# Fitting an antibody to a BrnT family toxin

The site on this bacterial BrnT family toxin posed a problem of mixed chemistry. Nonpolar residues lay among acidic and basic ones, so a binder had to cover greasy surface without leaving charges or backbone groups stranded away from water. All structures and binding effects described here were computed, not measured.

Target sequence: MTQLGWDEAKNLRNALKHSVNFLAMKDFDWHSVLESTDDRNNYGETRYTAIGYLKDRLHVCIYTERKGLRRIISLRKANARERRLYEEKTQKTRGKQKNRIDE

Starting antibody Fv: VH: QVQLQQPGAELVKPGASVKLSCKASGYTFTLHYMHWVKQRPGRGLEWIGRINPQYDSTKYNEKFKSKATLTVDKPSSTAYMQLSSLTSEDSAVYYCARLGFSGNSSFDYWGQGTTLTVSS VL: QAVVTQESALTTSPGETVTLTCRSSTGAVGPRNTANWVQEKPDHLFTGLIGGFNNRNPGVPARFSGSLIGDKAALTITGAQTEDEAIYFCALLGNNLAVFGGGTKLTVL

A model of the two together, with the target as the first chain:
Amino acid sequence: MTQLGWDEAKNLRNALKHSVNFLAMKDFDWHSVLESTDDRNNYGETRYTAIGYLKDRLHVCIYTERKGLRRIISLRKANARERRLYEEKTQKTRGKQKNRIDE
Amino acid sequence: QVQLQQPGAELVKPGASVKLSCKASGYTFTLHYMHWVKQRPGRGLEWIGRINPQYDSTKYNEKFKSKATLTVDKPSSTAYMQLSSLTSEDSAVYYCARLGFSGNSSFDYWGQGTTLTVSS
Amino acid sequence: QAVVTQESALTTSPGETVTLTCRSSTGAVGPRNTANWVQEKPDHLFTGLIGGFNNRNPGVPARFSGSLIGDKAALTITGAQTEDEAIYFCALLGNNLAVFGGGTKLTVL
Repeated sequence: MTQLGWDEAKNLRNALKHSVNFLAMKDFDWHSVLESTDDRNNYGETRYTAIGYLKDRLHVCIYTERKGLRRIISLRKANARERRLYEEKTQKTRGKQKNRIDE
Repeated sequence: QVQLQQPGAELVKPGASVKLSCKASGYTFTLHYMHWVKQRPGRGLEWIGRINPQYDSTKYNEKFKSKATLTVDKPSSTAYMQLSSLTSEDSAVYYCARLGFSGNSSFDYWGQGTTLTVSS
Repeated sequence: QAVVTQESALTTSPGETVTLTCRSSTGAVGPRNTANWVQEKPDHLFTGLIGGFNNRNPGVPARFSGSLIGDKAALTITGAQTEDEAIYFCALLGNNLAVFGGGTKLTVL
């Protein structure tokens, strides 16, 4: 089971910059997330960009994994481009989900 | 200085509902979860639930899911707990308690408690 | 549902070291089930002491420390003082839930 963690100095900086506390990620909707990977170089850990819902508002979360733990690096509301990207990538999936699950 | 202000007492009749308030000051209200706790003599503390004021997202102790409803008013930095269908078992002191900022959080600041008396 | 168990009462004397414990019915207490220690003094005066690993809240005296001892959380008061006479609650926070123990009445004679 993946647990959440973070550096508290990063959490404070994120809250000052974006007005969001990383604790909110305990309510993040991982089931409908649009996720991509970034920076697969061997110098650093793999970073993931996750676009998903906190309640009814899309957010962008950047995290890494360390020792079975998701370490949150940043969290903010999605901008208009990111919302459009999410909608574009999930449009056909929504139609498929509605009509194809009955098989 | 962080403060959580609660009314000292409420007197209500069985079967009614009551809305208990917790006015927060001295910090950024939306960055901290607010928890609610029940205390009866000889029964210790019972956790009722919590709300994230940023998103109005709630979690409840299963025992209290049909009894308590947690809300916030962001402009006034006030958390509320509504208790429904009151019985004598609901007579208790009710506290709001702030969760500290960090992920290894404490219940760092507490209100003084509201004594609820349910009396016929 | 988890049950959190604490000693019902302990007695100590000024200057002594006393340790209060907190155990979960569902397994070991650890970093992922963060322990929170809260002090209740007369007239419903609650003070958060310690959260997480060993994070004292601002203004909490250094004589209070938190630790893990085996599968339990522990609150140690090194050099207890008469004003430490109080009820001490443990709360375990995990899985978006919190569970309080029954509290330990500490008497300082």

Numbering runs sequentially along each chain. Antibody residues are marked heavy-chain or light-chain, and the others belong to the target. Each design was built on the running best and compared with it.

## The loops facing the target's helices

The first design paired heavy-chain L31->V with light-chain N96->P and was much less likely to bind, by the model. The leucine had rested against A15 and V20, its backbone hydrogen-bonded to N21, while the asparagine had bonded to the backbone of K26. Valine is shorter and proline cannot donate a hydrogen bond, but the variant could not be placed reliably, and neither swap could be singled out.

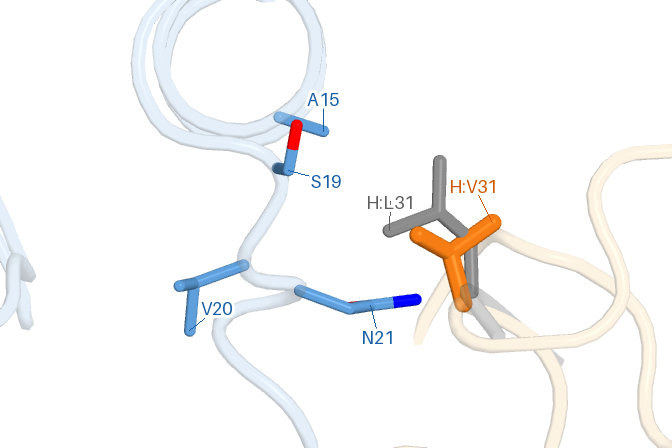
Heavy-chain L31->V, with the old side chain in gray, the new one in orange and target A15, S19, V20 and N21 in blue. Throughout, dashed lines are the polar contacts of just the one model drawn; the description keeps to bonds found in a majority of the models.

Heavy-chain S57->A made binding more likely in the model and became the running best. Serine had hydrogen-bonded to D27, and alanine kept the contact without the bond. With heavy-chain R50 already pairing with D27, the hydroxyl may not have repaid the cost of shedding its water.

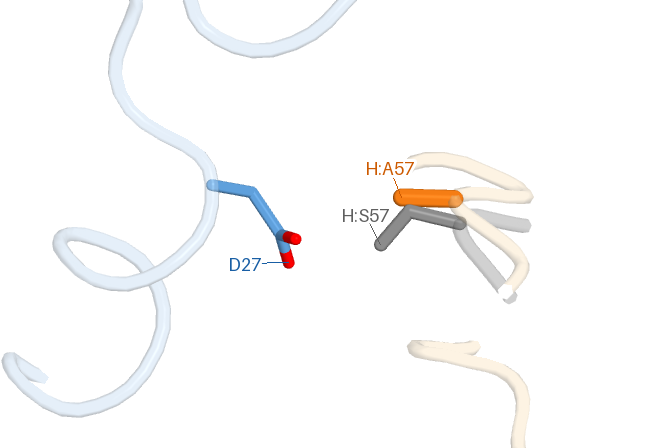
Heavy-chain S57->A beside target D27.

With heavy-chain Y33->V, the predicted chance of binding fell. Tyrosine had lain against L23 and hydrogen-bonded to both its backbone and D27. Valine made no lasting contact, probably because it could not reach.

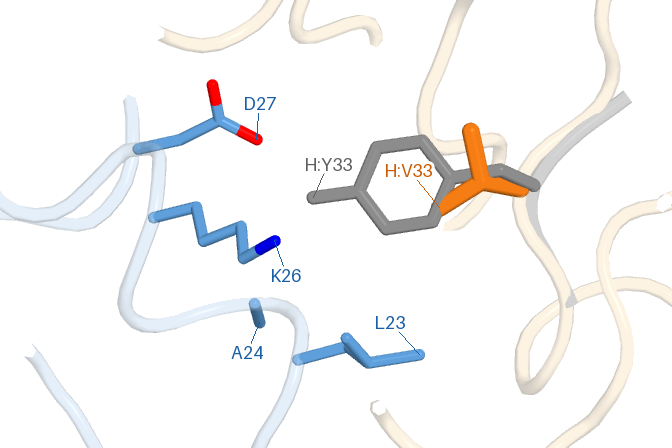
Heavy-chain Y33->V with target L23, A24, K26 and D27.

Heavy-chain F101->L left the antibody far less likely to bind, by the model. The ring had nestled against N11, L12, A15 and N21, with a backbone hydrogen bond to N21. No dependable complex emerged with leucine, suggesting that hydrophobicity alone could not replace a broad, flat ring.

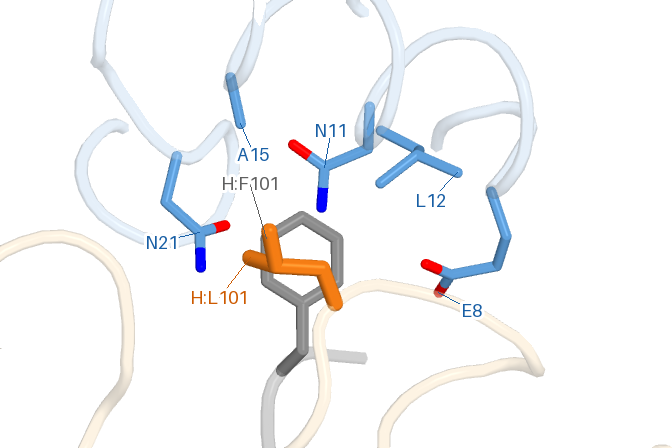
Heavy-chain F101->L with target E8, N11, L12, A15 and N21.

## The surface around L23, D27 and E8

The model judged heavy-chain Y33->F with heavy-chain S106->P more likely to bind, and both swaps were carried forward. Phenylalanine gave up the tyrosine's hydrogen bonds but lay against L23 and K26, while heavy-chain S102 lost a hydrogen bond to E8. Neither serine nor proline at heavy-chain 106 made steady target contact. The ring may have suited the nonpolar stem of K26, or proline may have stiffened the loop; their shares could not be separated.

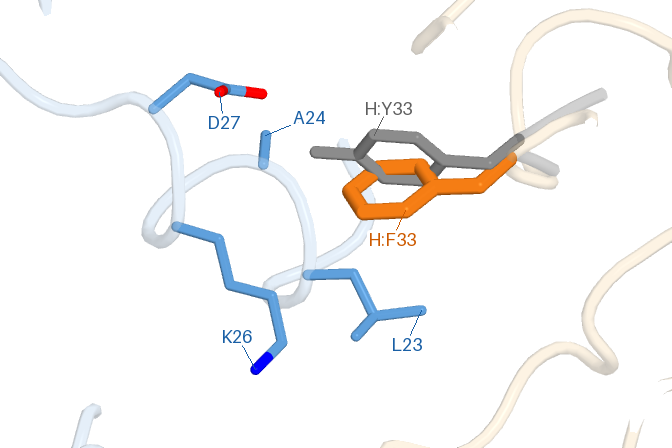
Heavy-chain Y33->F with target L23, A24, K26 and D27.

After heavy-chain G103->R, modelled binding was much less likely. Glycine had hydrogen-bonded to E8 through its backbone, and the variant's position on the target was uncertain. Although arginine might seem a natural partner for E8, its charge may have pointed toward nonpolar L4 and W6 or basic K26.

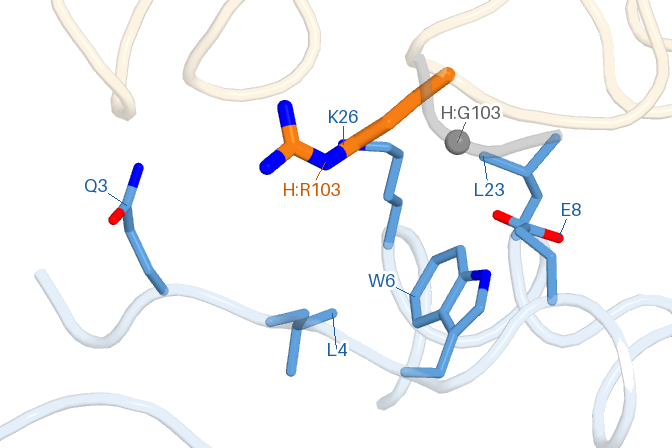
Heavy-chain G103->R laid onto the earlier design's pose, near target L4, W6, E8 and K26.

Combining heavy-chain N52->R and heavy-chain A57->Y sharply lowered the predicted likelihood of binding. The asparagine had only grazed A24 and D27, and the alanine had sat against D27 and K55. Two much larger side chains may have crowded this region, but no reliable structure showed whether either did.

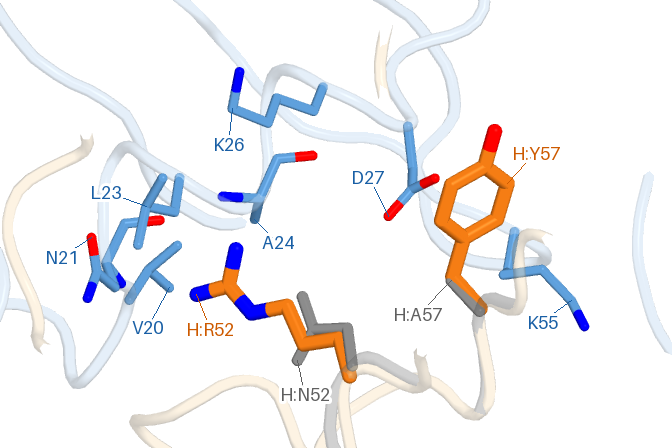
Heavy-chain N52->R and A57->Y laid onto the earlier design's pose, near target A24, D27 and K55.

The design with heavy-chain F33->W and heavy-chain R50->V was far less likely to bind, according to the model, which found no convincing placement for it. It enlarged the ring that had met L23 and K26 and removed the arginine that had formed a salt bridge with D27. Crowding, an unpartnered acid or both could have been responsible.

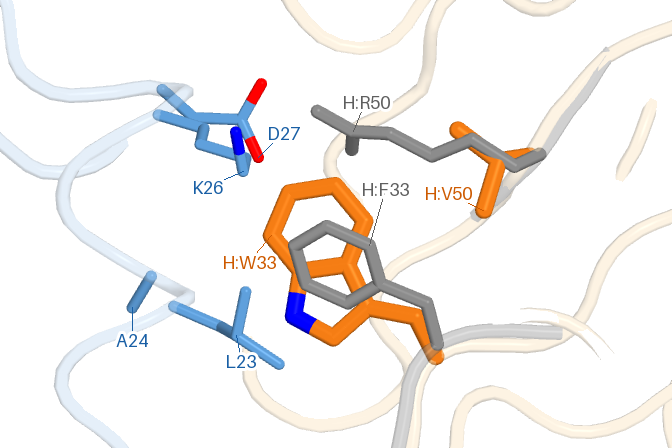
Heavy-chain F33->W and R50->V laid onto the earlier design's pose, near target L23, K26 and D27.

Heavy-chain F33->L together with heavy-chain S102->F also came out much less likely to bind in the prediction. Leucine lost the ring's hold on L23 and K26, while the new phenylalanine touched E8 as serine had. Light-chain R32 gained a hydrogen bond to Q3, but light-chain N96 lost its bond to the K26 backbone. The lost ring contacts echoed the earlier valine result, though the second swap may also have contributed.

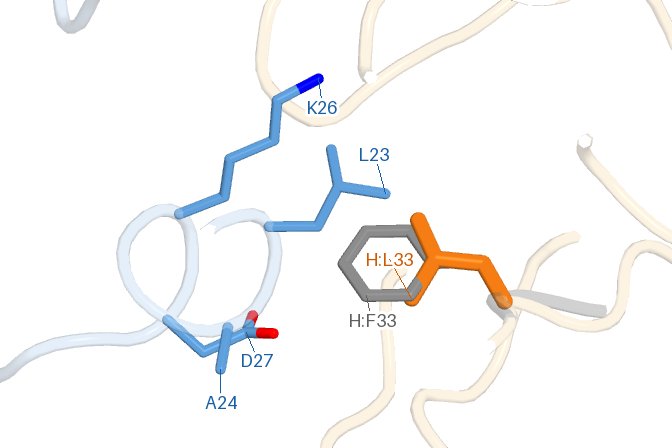
Heavy-chain F33->L with target L23, A24, K26 and D27.

## Along CDR-H2 and CDR-H3

Heavy-chain S102->G was about as likely to bind as the running best, by the model, and was not kept. Serine's contact with E8 gave way to a faint touch on E8 and L23, and light-chain R32 lost its contact with Q3. The serine side chain apparently contributed little.

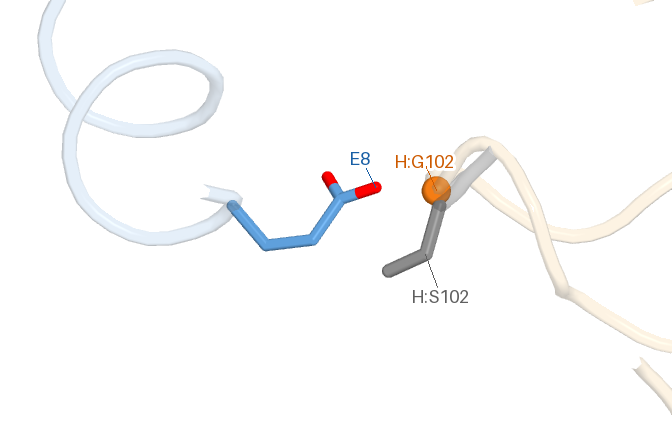
Heavy-chain S102->G beside target E8.

For heavy-chain Q54->D, the model made binding far less likely. Glutamine had hydrogen-bonded to the backbone of S19, whereas aspartate only brushed that residue, and heavy-chain F33 lost contact with K26. Aspartate is shorter, charged and normally unable to donate a side-chain hydrogen bond, any of which could have spoiled the fit.

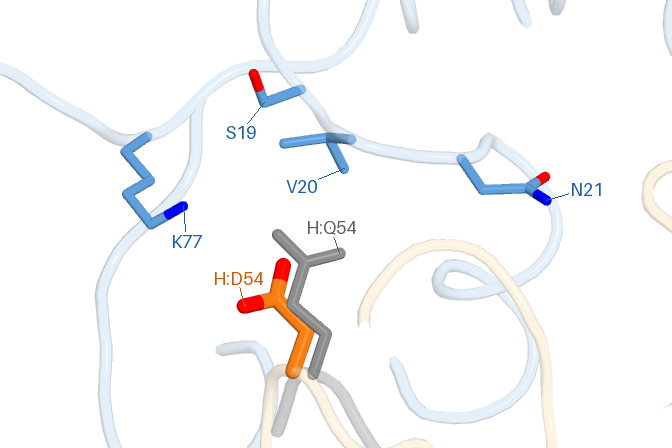
Heavy-chain Q54->D with target S19, V20, N21 and K77.

Heavy-chain K59->Y reduced the computed likelihood of binding. Lysine had skimmed D27, and tyrosine skimmed both K26 and D27. Such faint contacts explained little, though a positive charge near D27 may have helped from a distance.

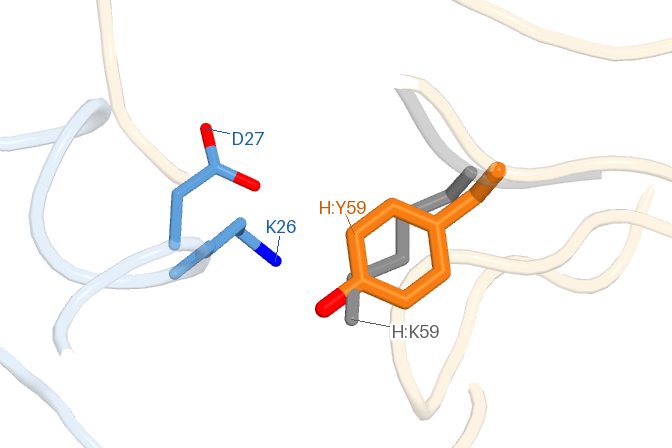
Heavy-chain K59->Y with target K26 and D27.

Heavy-chain G103->M was more likely to bind, by the model, and became the running best. Methionine preserved the backbone hydrogen bond to E8 and added contacts with L4 and W6. There was evidently room for a long side chain, and the contrast with arginine suggested that this patch preferred a nonpolar one.

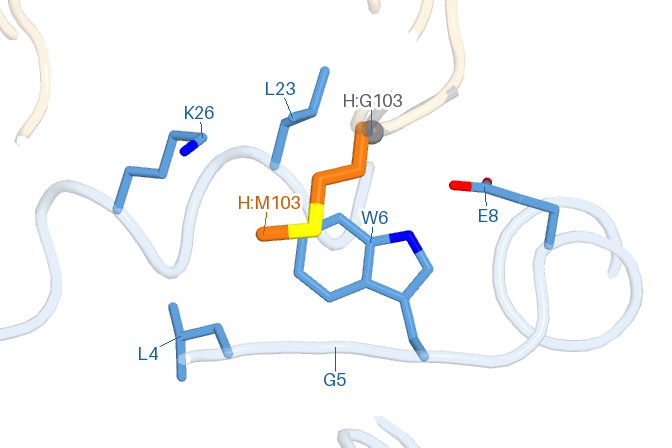
Heavy-chain G103->M with target L4, W6, E8 and K26.

With heavy-chain G100->A, the model rated binding less likely. Both residues made only glancing contact with L23, so the contacts offered no explanation. Glycine may have allowed a loop shape that alanine strained.

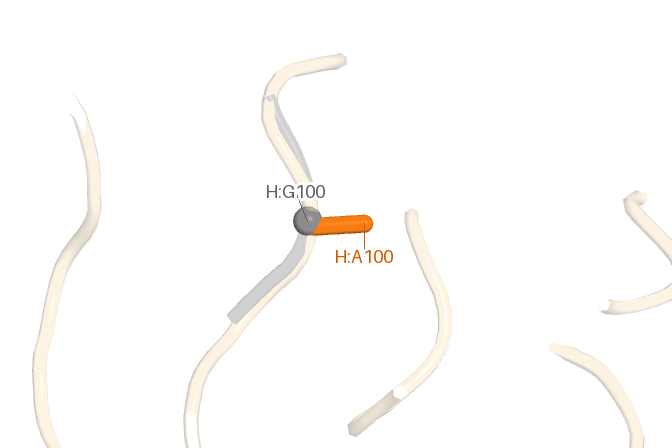
Heavy-chain G100->A, with no target residue close enough to be drawn.

## The contacts at Q3, H59 and the A15 helix

Light-chain R32->K left the predicted chance of binding essentially unchanged, and arginine stayed. Arginine had leaned on Q3, which lysine scarcely reached. That contact seemed dispensable, at least while the positive charge remained.

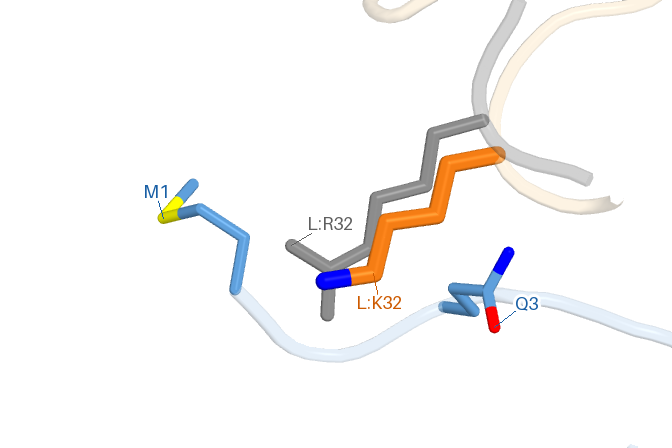
Light-chain R32->K with target M1 and Q3.

Heavy-chain Y55->W was less likely to bind in the model. Tyrosine had fitted against A24, L54, K55 and H59, hydrogen-bonding to H59. Tryptophan reached V20 but lost that bond and the K55 contact. Heavy-chain F33 also parted from K26, and heavy-chain A57 from K55, so the larger ring may have nudged neighboring contacts apart.

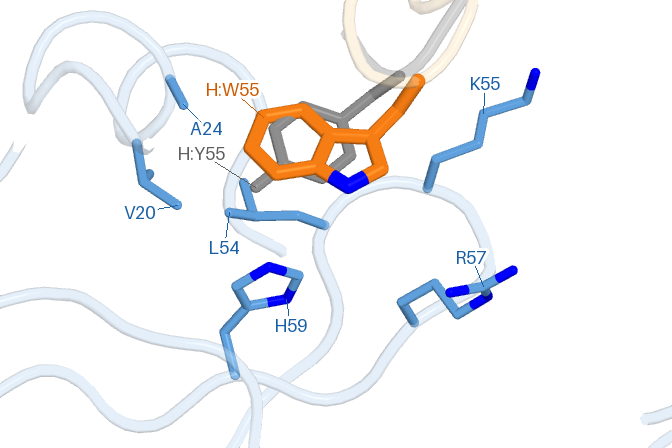
Heavy-chain Y55->W with target V20, A24, L54, K55 and H59.

Pairing heavy-chain K59->Y with heavy-chain F101->T made binding much less likely, by the model, and gave no trustworthy complex. The lysine had lain at the fringe of D27, and the ring had covered N11, L12, A15 and N21. The tyrosine swap alone had done less harm in an earlier design, so losing the ring probably added to the damage, as the leucine result would suggest.

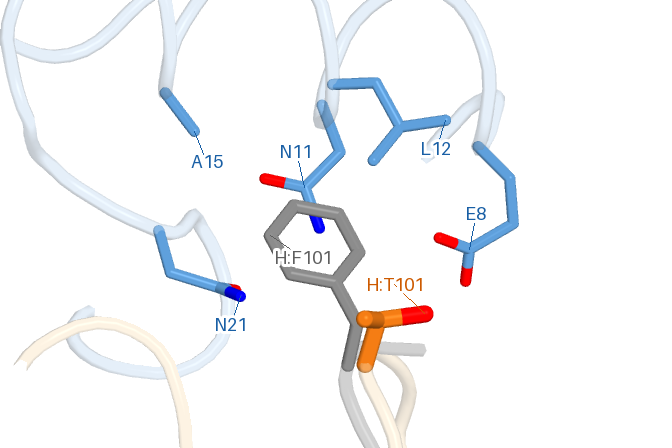
Heavy-chain F101->T with target E8, N11, L12, A15 and N21.

## The whole interface

The best design overall carried heavy-chain Y33->F, S57->A, G103->M and S106->P. By the model, it was far more likely to bind than the starting antibody, and its interface was predicted with confidence.

Its sequence: VH: QVQLQQPGAELVKPGASVKLSCKASGYTFTLHFMHWVKQRPGRGLEWIGRINPQYDATKYNEKFKSKATLTVDKPSSTAYMQLSSLTSEDSAVYYCARLGFSMNSPFDYWGQGTTLTVSS VL: QAVVTQESALTTSPGETVTLTCRSSTGAVGPRNTANWVQEKPDHLFTGLIGGFNNRNPGVPARFSGSLIGDKAALTITGAQTEDEAIYFCALLGNNLAVFGGGTKLTVL

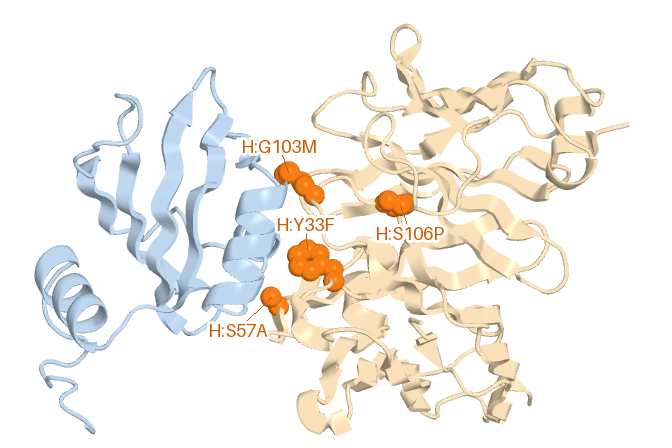
The final complex, with the target in pale blue, the antibody in pale orange and the side chains that differ from the start as orange spheres.

The predictions favored nonpolar side chains of the right shape: phenylalanine at heavy-chain 101 against N11, L12, A15 and N21, phenylalanine at heavy-chain 33 against L23 and K26, and methionine at heavy-chain 103 against L4 and W6. They also favored a small alanine at heavy-chain 57 and glycine at heavy-chain 100. Proline at heavy-chain 106 was tested only alongside the phenylalanine at 33.

Among polar contacts, the predictions favored heavy-chain Q54 at the S19 backbone and heavy-chain Y55 at H59. Heavy-chain R50 at D27, heavy-chain L31 at A15 and V20, and light-chain N96 at K26 also looked worth keeping, although each was changed only in a pair. Heavy-chain 102 and light-chain 32 tolerated modest swaps.

The predictions weighed against trading the rings at heavy-chain 33 or 101 for smaller side chains, enlarging heavy-chain Y55, replacing heavy-chain K59 with tyrosine, or placing aspartate at heavy-chain 54 or arginine at heavy-chain 103.